Designing a nanobody against TusB

A tyrosine, with its broad ring and hydrogen-bonding tip, sits on a helix of the bacterial sulfurtransferase subunit TusB, the target here. The starting nanobody lies across this helix and a nearby strand. All structures and effects on binding are computed, not measured.

Target sequence: MAMLHIVNKSPFERVAFESCLNHASAGDSILMIEDAAVGAVKNTRFSESIEAALKDKSVYVLSGDLAARGLSEDRIITGVTAVDYAGFVDLTVDNDTTQSWL

Starting nanobody: QVQLQESGGGLVQAGGSLRLSCAKSGRTFGSLWMGWFRQAPGKEREFVAAILPIGDSRNYADSVKGRFTILRDKGMNTAYLQMNSLEPEDTAVYYCAALAGYGKGGILKLFWGQGTQVTVSS

Predicted structure:
């Protein structure tokens, strides 16, 4: 049984994202929306946390929220998948439960 | 017990318009999105449109861009789908969906309406 975790707060300003990563289990999916999208960027103090999660979890970022913050997809961590609204909805349909970290 | 109630479906001639409504009732702690899907006989359910309250973001399937408009009320308890320039291929059961908080602990649930038939005759 896989869970989708949705986070909307920057990991550089709030602890909710770290709490999400600590709670998530192998096989879970994590979707970054809104300000959490900055957590998907390469070469930050947070990048290693995402790279570790990618070893046993699927990690996504909403492409519209990257674009809204001026972040091109070539700036995101290898293995993180950018999704649009259709992909966001598919994730919520395809997972048994969704946990909000909003 | 969150419920989605659709209305506004029916029979319309090609080139015509319809406006679907979806009312969300019951206790929720906010919606991340409300949207519309459709399913024609023999086809898989497909995305039509969705709206998020934050940023007032709207997204549409390529097949309906420029013809359909999704709208919401301020509380995002009602979503609307204005469908213009309808074509026979728009014939389908249209489902409202919402991802919303239900219960305790930040759990979000995906809620579906029962569907409303839209039939576009040539």
């Amino acid at each position: 049984m896989a869970m989708l975790h949705i986070v909307n707060k920057s990991p550089f300003e709030r602890v909710a994202f770290e709490s999400c990563l600590n709670h998530a289990s192998a096989g879970d999916s994590i979707l970054m929306i809104e300000d959490a999208a900055v957590g998907a960027v390469k070469n930050t103090r947070f990048s290693e946390s995402i790279e570790a999660a990618l070893k046993d979890k699927s990690v996504y970022v909403l492409s519209g929220d990257l674009a809204a913050r001026g972040l091109s997809e070539d700036r995101i961590i290898t293995g993180v998948t950018a999704v649009d609204y259709a992909g966001f909805v598919d994730l919520t349909v395809d997972n048994d439960t969704t946990q909000s970290w909003l | 017990q969150v419920q989605l109630q659709e209305s506004g479906g029916g029979l319309v001639q090609a080139g015509g318009s319809l406006r679907l409504s979806c009312a969300k009732s019951g206790r929720t702690f906010g919606s991340l999105w409300m949207g519309w899907f459709r399913q024609a006989p023999g086809k898989e359910r497909e995305f039509v449109a969705a709206i998020l309250p934050i940023g007032d973001s709207r997204n549409y399937a390529d097949s309906v861009k420029g013809r359909f408009t999704i709208l919401r009320d301020k509380g995002m308890n009602t979503a609307y789908l204005q469908m213009n320039s309808l074509e026979p291929e728009d014939t389908a059961v249209y489902y409202c969906a919402a991802l919303a908080g239900y219960g305790k602990g930040g759990i979000l649930k995906l809620f579906w309406g029962q569907g409303t038939q839209v039939t576009v005759s040539s």

Numbering runs sequentially along each chain, not by an antibody scheme. Each trial makes substitutions in the parent, the best binder so far, and is compared with it.

Do L to G at position 52, S to A at 57, R to G at 58 and G to F at 106 strengthen, weaken or preserve binding?

Prediction: They weaken it, and no reliable pose emerges. In the parent, CDR2 residues L52 and S57 rest against target Y85, while G106 in CDR3 makes backbone hydrogen bonds with target Q99 and S100. Both patches change, so the cause is unclear.

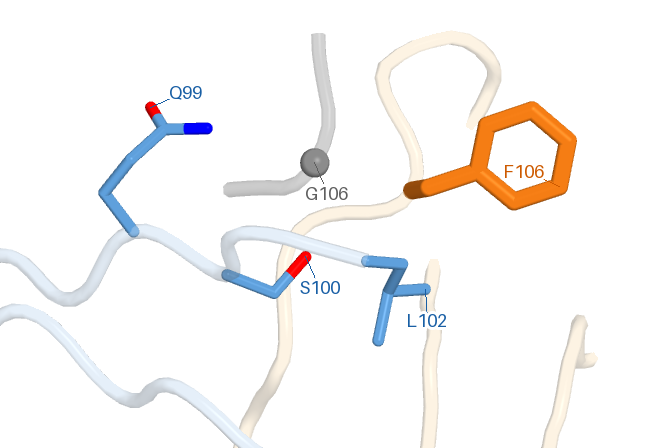
G to F at position 106 near target Q99, S100 and L102, with the old residue gray, the new one orange and target residues blue. These views use one predicted model apiece and draw its polar contacts as dashes; the text follows the consensus of the predictions, so the two can differ.

Do G to P at position 103, G to Y at 106, I to F at 107 and L to N at 108 make the binder stick better?

Prediction: No, binding worsens and the pose is uncertain. The parent's I107 touches target T97, and its L108 pairs backbones with target T98. Added rings and a polar replacement for leucine may disturb this strand pairing.

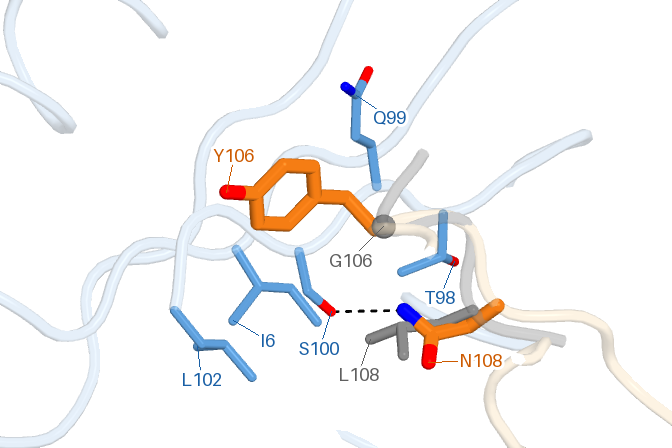
L to N at position 108 and G to Y at 106, with target T98, Q99 and S100.

Assume W to V at position 33, L to V at 52, L to T at 99 and I to T at 107. Does binding drop?

Prediction: Yes, steeply, with no dependable pose. The binder's W33, L52 and L99 all cover target F88. Smaller side chains probably leave that hydrophobic helix face poorly filled.

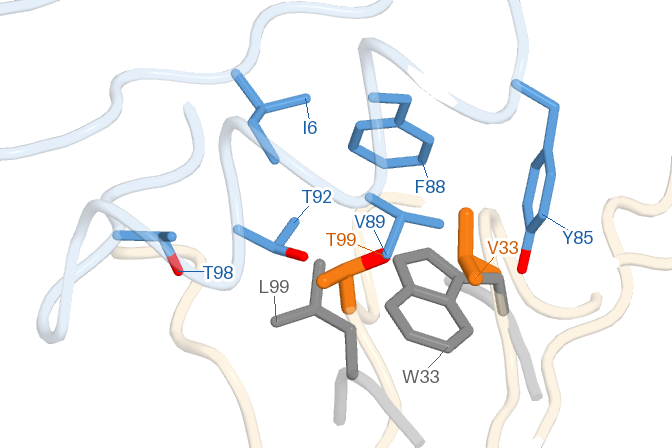
W to V at position 33 and L to T at 99, with target F88, V89 and T92.

What is the best estimate for W to I at position 33, S to I at 57 and G to Q at 106?

Prediction: Binding weakens greatly, and the binder cannot be placed reliably. Isoleucine is hydrophobic but lacks the broad ring that W33, in CDR1, lays over target F88 and V89. The other substitutions may contribute too.

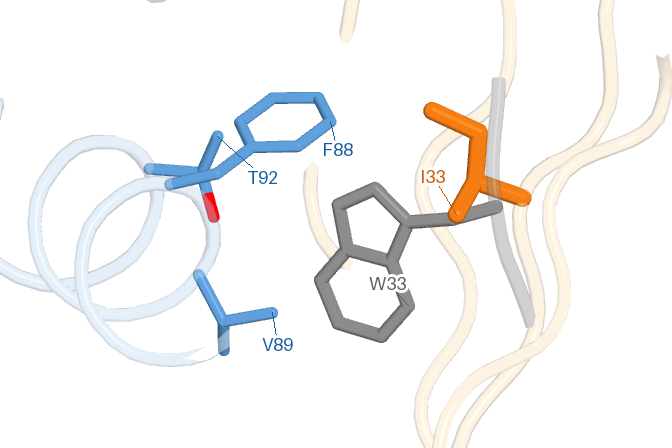
W to I at position 33, overlaid on the parent's pose beside target F88, V89 and T92.

Would R to S at position 58, G to S at 106 and L to V at 108 improve binding?

Prediction: No, it gets worse, and the pose is in doubt. The binder's R58 has no lasting contact, so suspicion falls on the strand pairing, where even serine may crowd glycine's place and valine has less reach toward target T98 and S100.

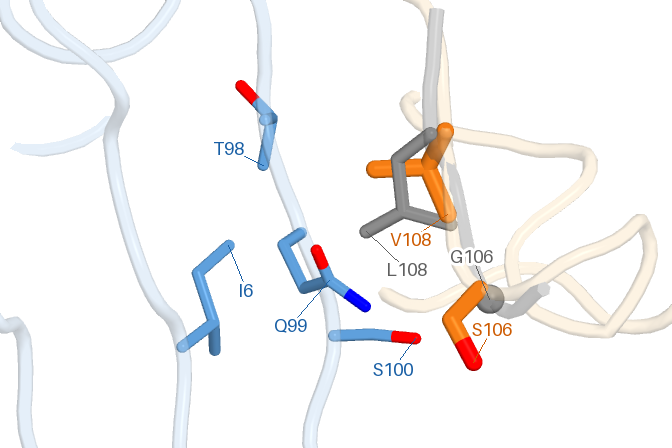
G to S at position 106 and L to V at 108, with target T98, Q99 and S100.

Suppose G to H at position 55, N to S at 59, Y to L at 102 and G to N at 105 are introduced. Does binding fall?

Prediction: No, it rises, and this becomes the parent. Where glycine made no steady contact, H55 meets target E34 and Y85 and hydrogen-bonds to D65. The binder's S59 still touches target Y85, N105 keeps the backbone bond to target Q99, and position 102 stays clear. Histidine's polar ring suits this acidic spot and plausibly explains the gain, though it is not tested alone.

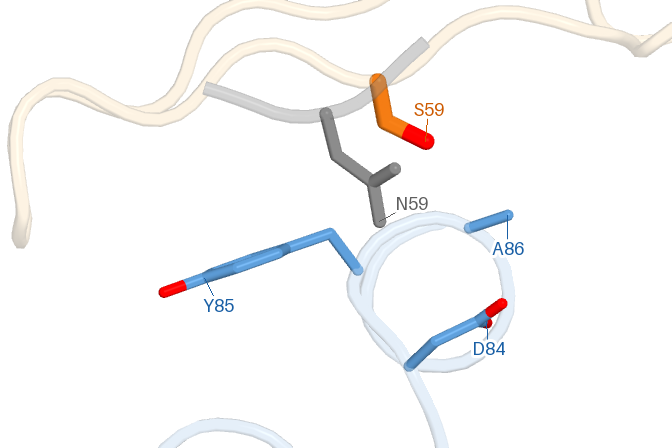
N to S at position 59, with target D84, Y85 and A86.

Do S to I at position 57 and L to Y at 110 strengthen, weaken or preserve binding?

Prediction: They weaken it sharply, leaving no trustworthy pose. Isoleucine cannot make the hydrogen bond that S57 now offers target Y85, and either larger residue may crowd the helix, where the binder's L110 meets target V93.

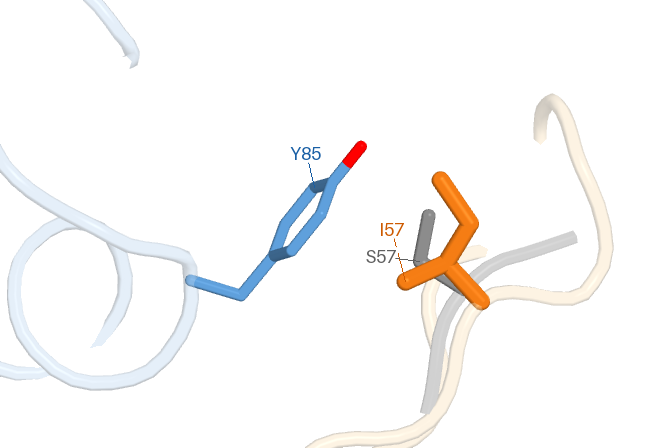
S to I at position 57, overlaid on the parent's pose beside target Y85.

Do S to N at position 59 and L to I at 108 help the binder hold on?

Prediction: No, binding is much worse and the pose unresolved. Asparagine at 59 touches target Y85 in the starting design, which makes isoleucine the likelier problem. Branching next to the backbone may fit less well against target T98 and S100.

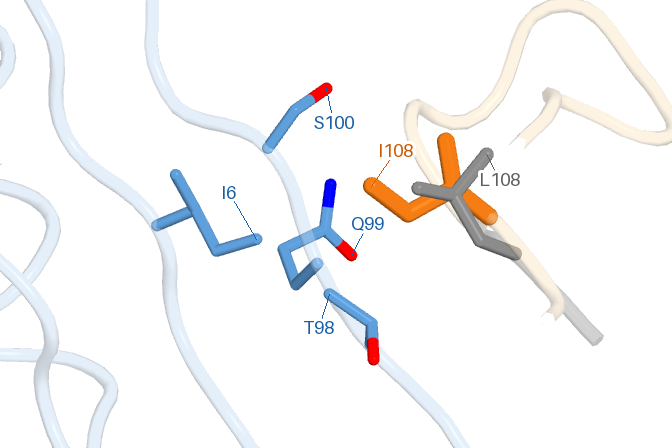
L to I at position 108, with target I6, T98 and S100.

Assume L to K at position 52 and S to A at 57. Does binding drop?

Prediction: No, it rises, giving a new parent. The binder's K52 leaves target Y85 and F88 to touch E34 and form a salt bridge with D65, while A57 loses serine's hold on Y85. The pose shifts: the binder's L32 gains target I6 and I33, and its W33 trades target T92 and V93 for Y85. Charge pairing may drive the gain.

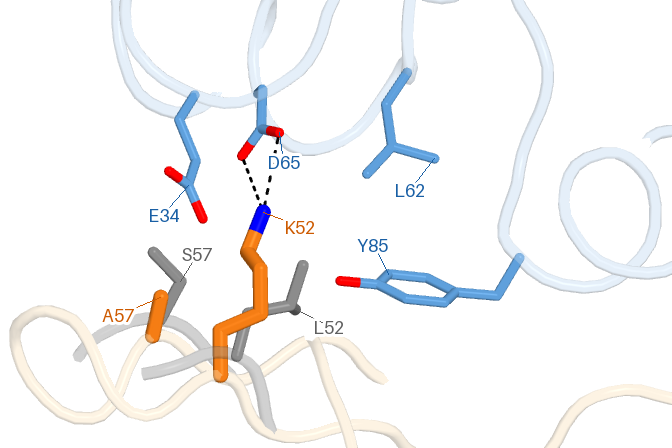
L to K at position 52 and S to A at 57, with the old binder overlaid on the new pose near target E34, D65 and Y85.

What is the best estimate for S to T at position 59, N to S at 105, I to L at 107 and L to I at 108?

Prediction: Binding weakens. Positions 59, 105 and 108 keep their contacts, but L107 only grazes target T97 to Q99, and the binder's L32 loses target I33. Looser packing may be responsible, even with backbone bonds intact.

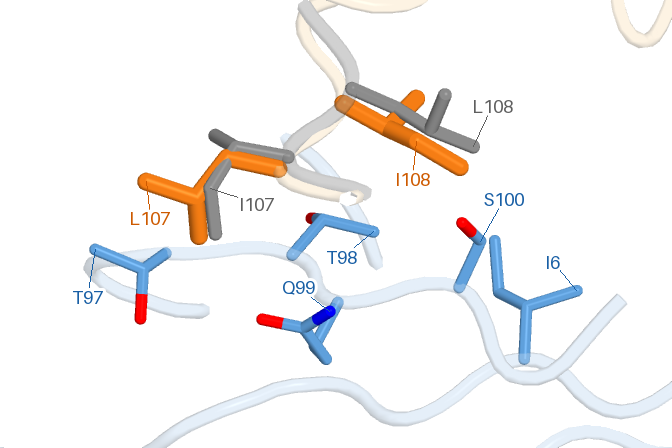
L to I at position 108 and I to L at 107, with target T97, T98, Q99 and S100.

Would L to F at position 99, I to V at 107, L to K at 108 and L to P at 110 improve binding?

Prediction: No, it becomes far worse, with no settled pose. These CDR3 residues pack against the target's helix and strand in the parent. A charge in that packing, or a backbone-restricting proline, could disrupt it.

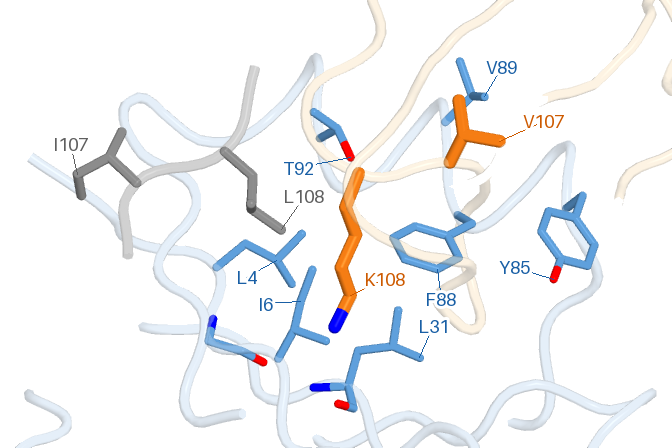
L to K at position 108 and I to V at 107, overlaid on the parent's pose with target residues including I6, F88 and T92.

Suppose W to E at position 33 and L to N at 108 are introduced. Does binding fall?

Prediction: Yes, heavily, and the pose is unreliable. The binder's W33 covers target Y85, F88 and V89, a greasy surface where burying a carboxylate should be costly. Asparagine also removes leucine's hydrophobic packing on the strand.

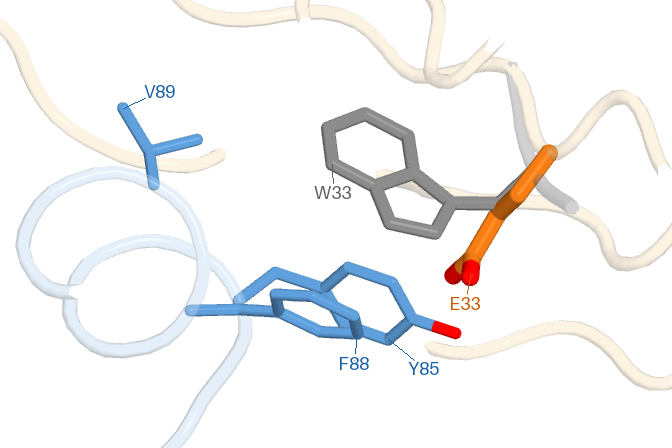
W to E at position 33, overlaid on the parent's pose beside target Y85, F88 and V89.

Do L to G at position 32 and L to I at 108 strengthen, weaken or preserve binding?

Prediction: They weaken it greatly, and no clear pose remains. In this parent, L32 of CDR1 nestles among target I6, I33, F88 and L102. Glycine would leave that space empty, though isoleucine at 108 may share the blame.

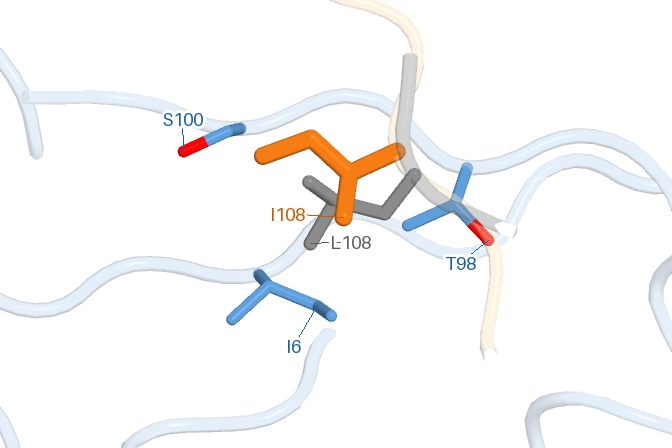
L to I at position 108, with target I6, T98 and S100.

Do K to L at position 52, N to G at 105 and L to V at 110 make the binder stick better?

Prediction: No, binding stays roughly level, and the parent is kept. The salt bridge goes, L52 returns to target Y85 and F88, and G105 retains its backbone bond. As the pose shifts, V110 meets target T92 and V93, and the binder's W33 regains both, while its L32 loses target I6 and I33. The exchanges appear to balance.

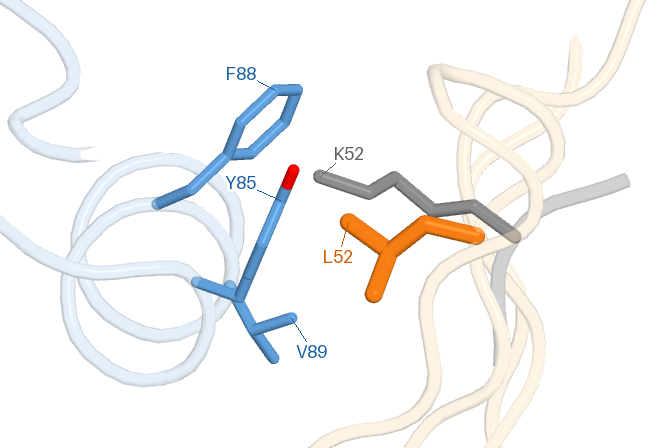
K to L at position 52, with the old binder overlaid on the new pose near target Y85, F88 and V89.

Assume S to N at position 59, I to V at 107 and L to P at 110. Does binding drop?

Prediction: Yes, by a lot. The binder's N59 still touches target Y85, but V107 hardly reaches the strand, and P110 exchanges target V89 and T92 for V93. Binder residues 32, 33 and 99 also lose contacts, suggesting a widely loosened fit.

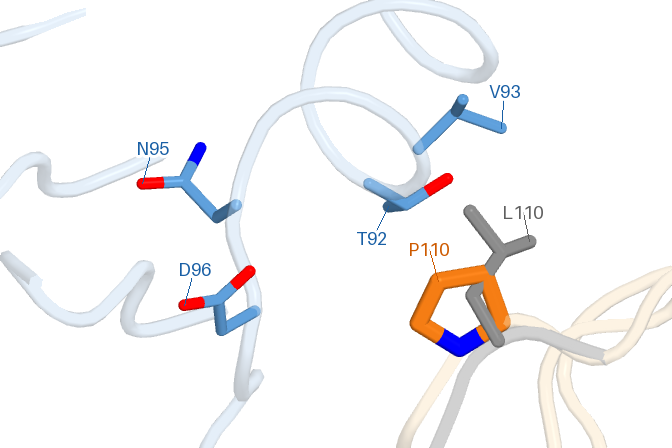
L to P at position 110, with the old binder overlaid on the new pose near target T92, V93 and D96.

What is the best estimate for K to L at position 52, P to L at 53 and L to V at 110?

Prediction: Binding strengthens, and this becomes the parent. Again the pose shifts, with L52 on target Y85 and F88, V110 on target T92 and V93, and W33 hydrogen-bonding to target T92. Unlike the similar variant that stayed level, this one has L53 and keeps N105. L53 makes no steady contact, so contacts do not explain the advantage; removing proline may let CDR2 settle better.

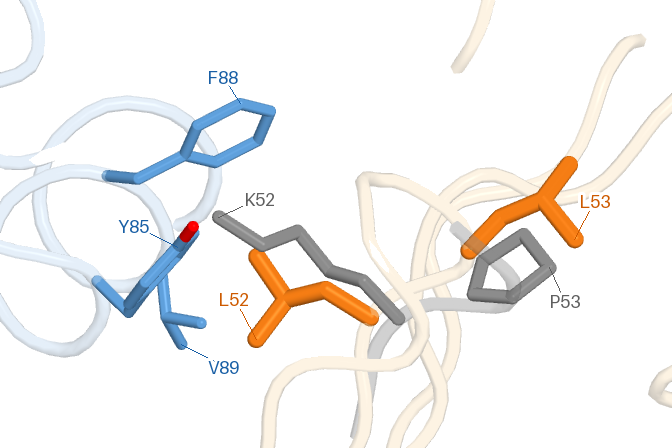
K to L at position 52 and P to L at 53, with the old binder overlaid on the new pose near target Y85, F88 and V89.

Would W to A at position 33, L to Y at 99 and G to Y at 106 improve binding?

Prediction: No, it is far worse, without a credible pose. Alanine gives up tryptophan's packing on target F88, V89 and V93 and its bond to T92. The tyrosines may also crowd the helix and strand.

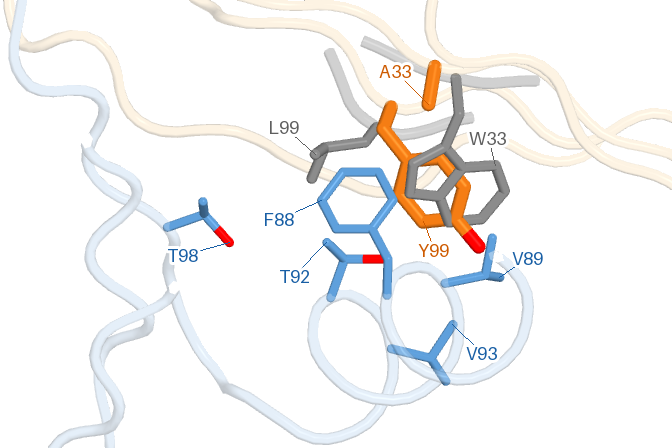
W to A at position 33 and L to Y at 99, with target F88, V89, T92 and V93.

Suppose L to V at position 52 and V to L at 110 are introduced. Does binding fall?

Prediction: Yes, sharply. V52 still touches target Y85 and F88, but L110 keeps only V93, and the binder's L32 takes over from W33 on target F88. Earlier parents tolerate L110, so the shorter valine at 52 is a reasonable suspect, though the contacts hardly explain so large a loss.

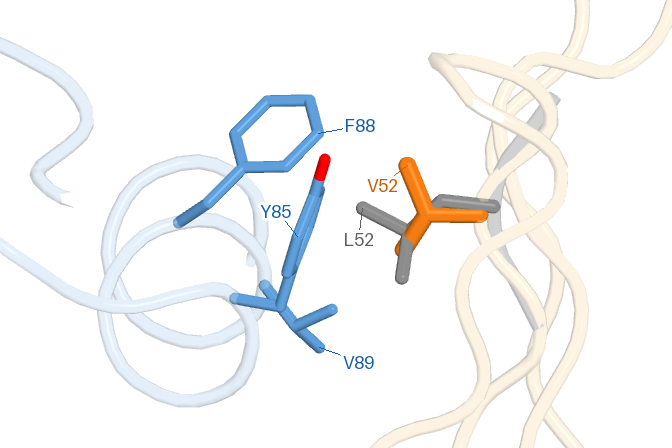
L to V at position 52, with target Y85, F88 and V89.

The best design overall carries L53, H55, A57, S59, L102, N105 and V110. It is predicted to bind far better than the start, with a confidently modelled interface.

Final nanobody: QVQLQESGGGLVQAGGSLRLSCAKSGRTFGSLWMGWFRQAPGKEREFVAAILLIHDARSYADSVKGRFTILRDKGMNTAYLQMNSLEPEDTAVYYCAALAGLGKNGILKVFWGQGTQVTVSS

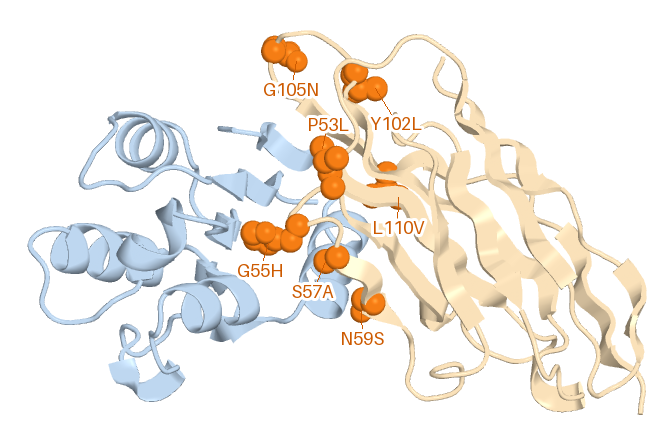
The final complex, with the target pale blue, the binder pale orange and side chains that differ from the start as orange spheres.

What does this target want from a binder?

The predictions favor hydrophobic cover for the target helix from Y85 to V93: tryptophan at binder position 33, leucines at 32, 52 and 99, valine or leucine at 110, and framework F37 and F47. Around target Y85 and D65, they favor histidine at 55 and small residues at 57 and 59. Lysine at 52 is an alternative that reaches target D65 in a shifted pose. Along the target strand from T97 to S100, they favor backbone pairing through binder positions 105, 106 and 108, keeping G106, I107 and L108.

Replacing the binder's W33, G106 or L108, shortening its L32 or L52, or putting proline at 110 always accompanies weaker predicted binding. Such changes are best avoided, though each is tested only alongside other substitutions.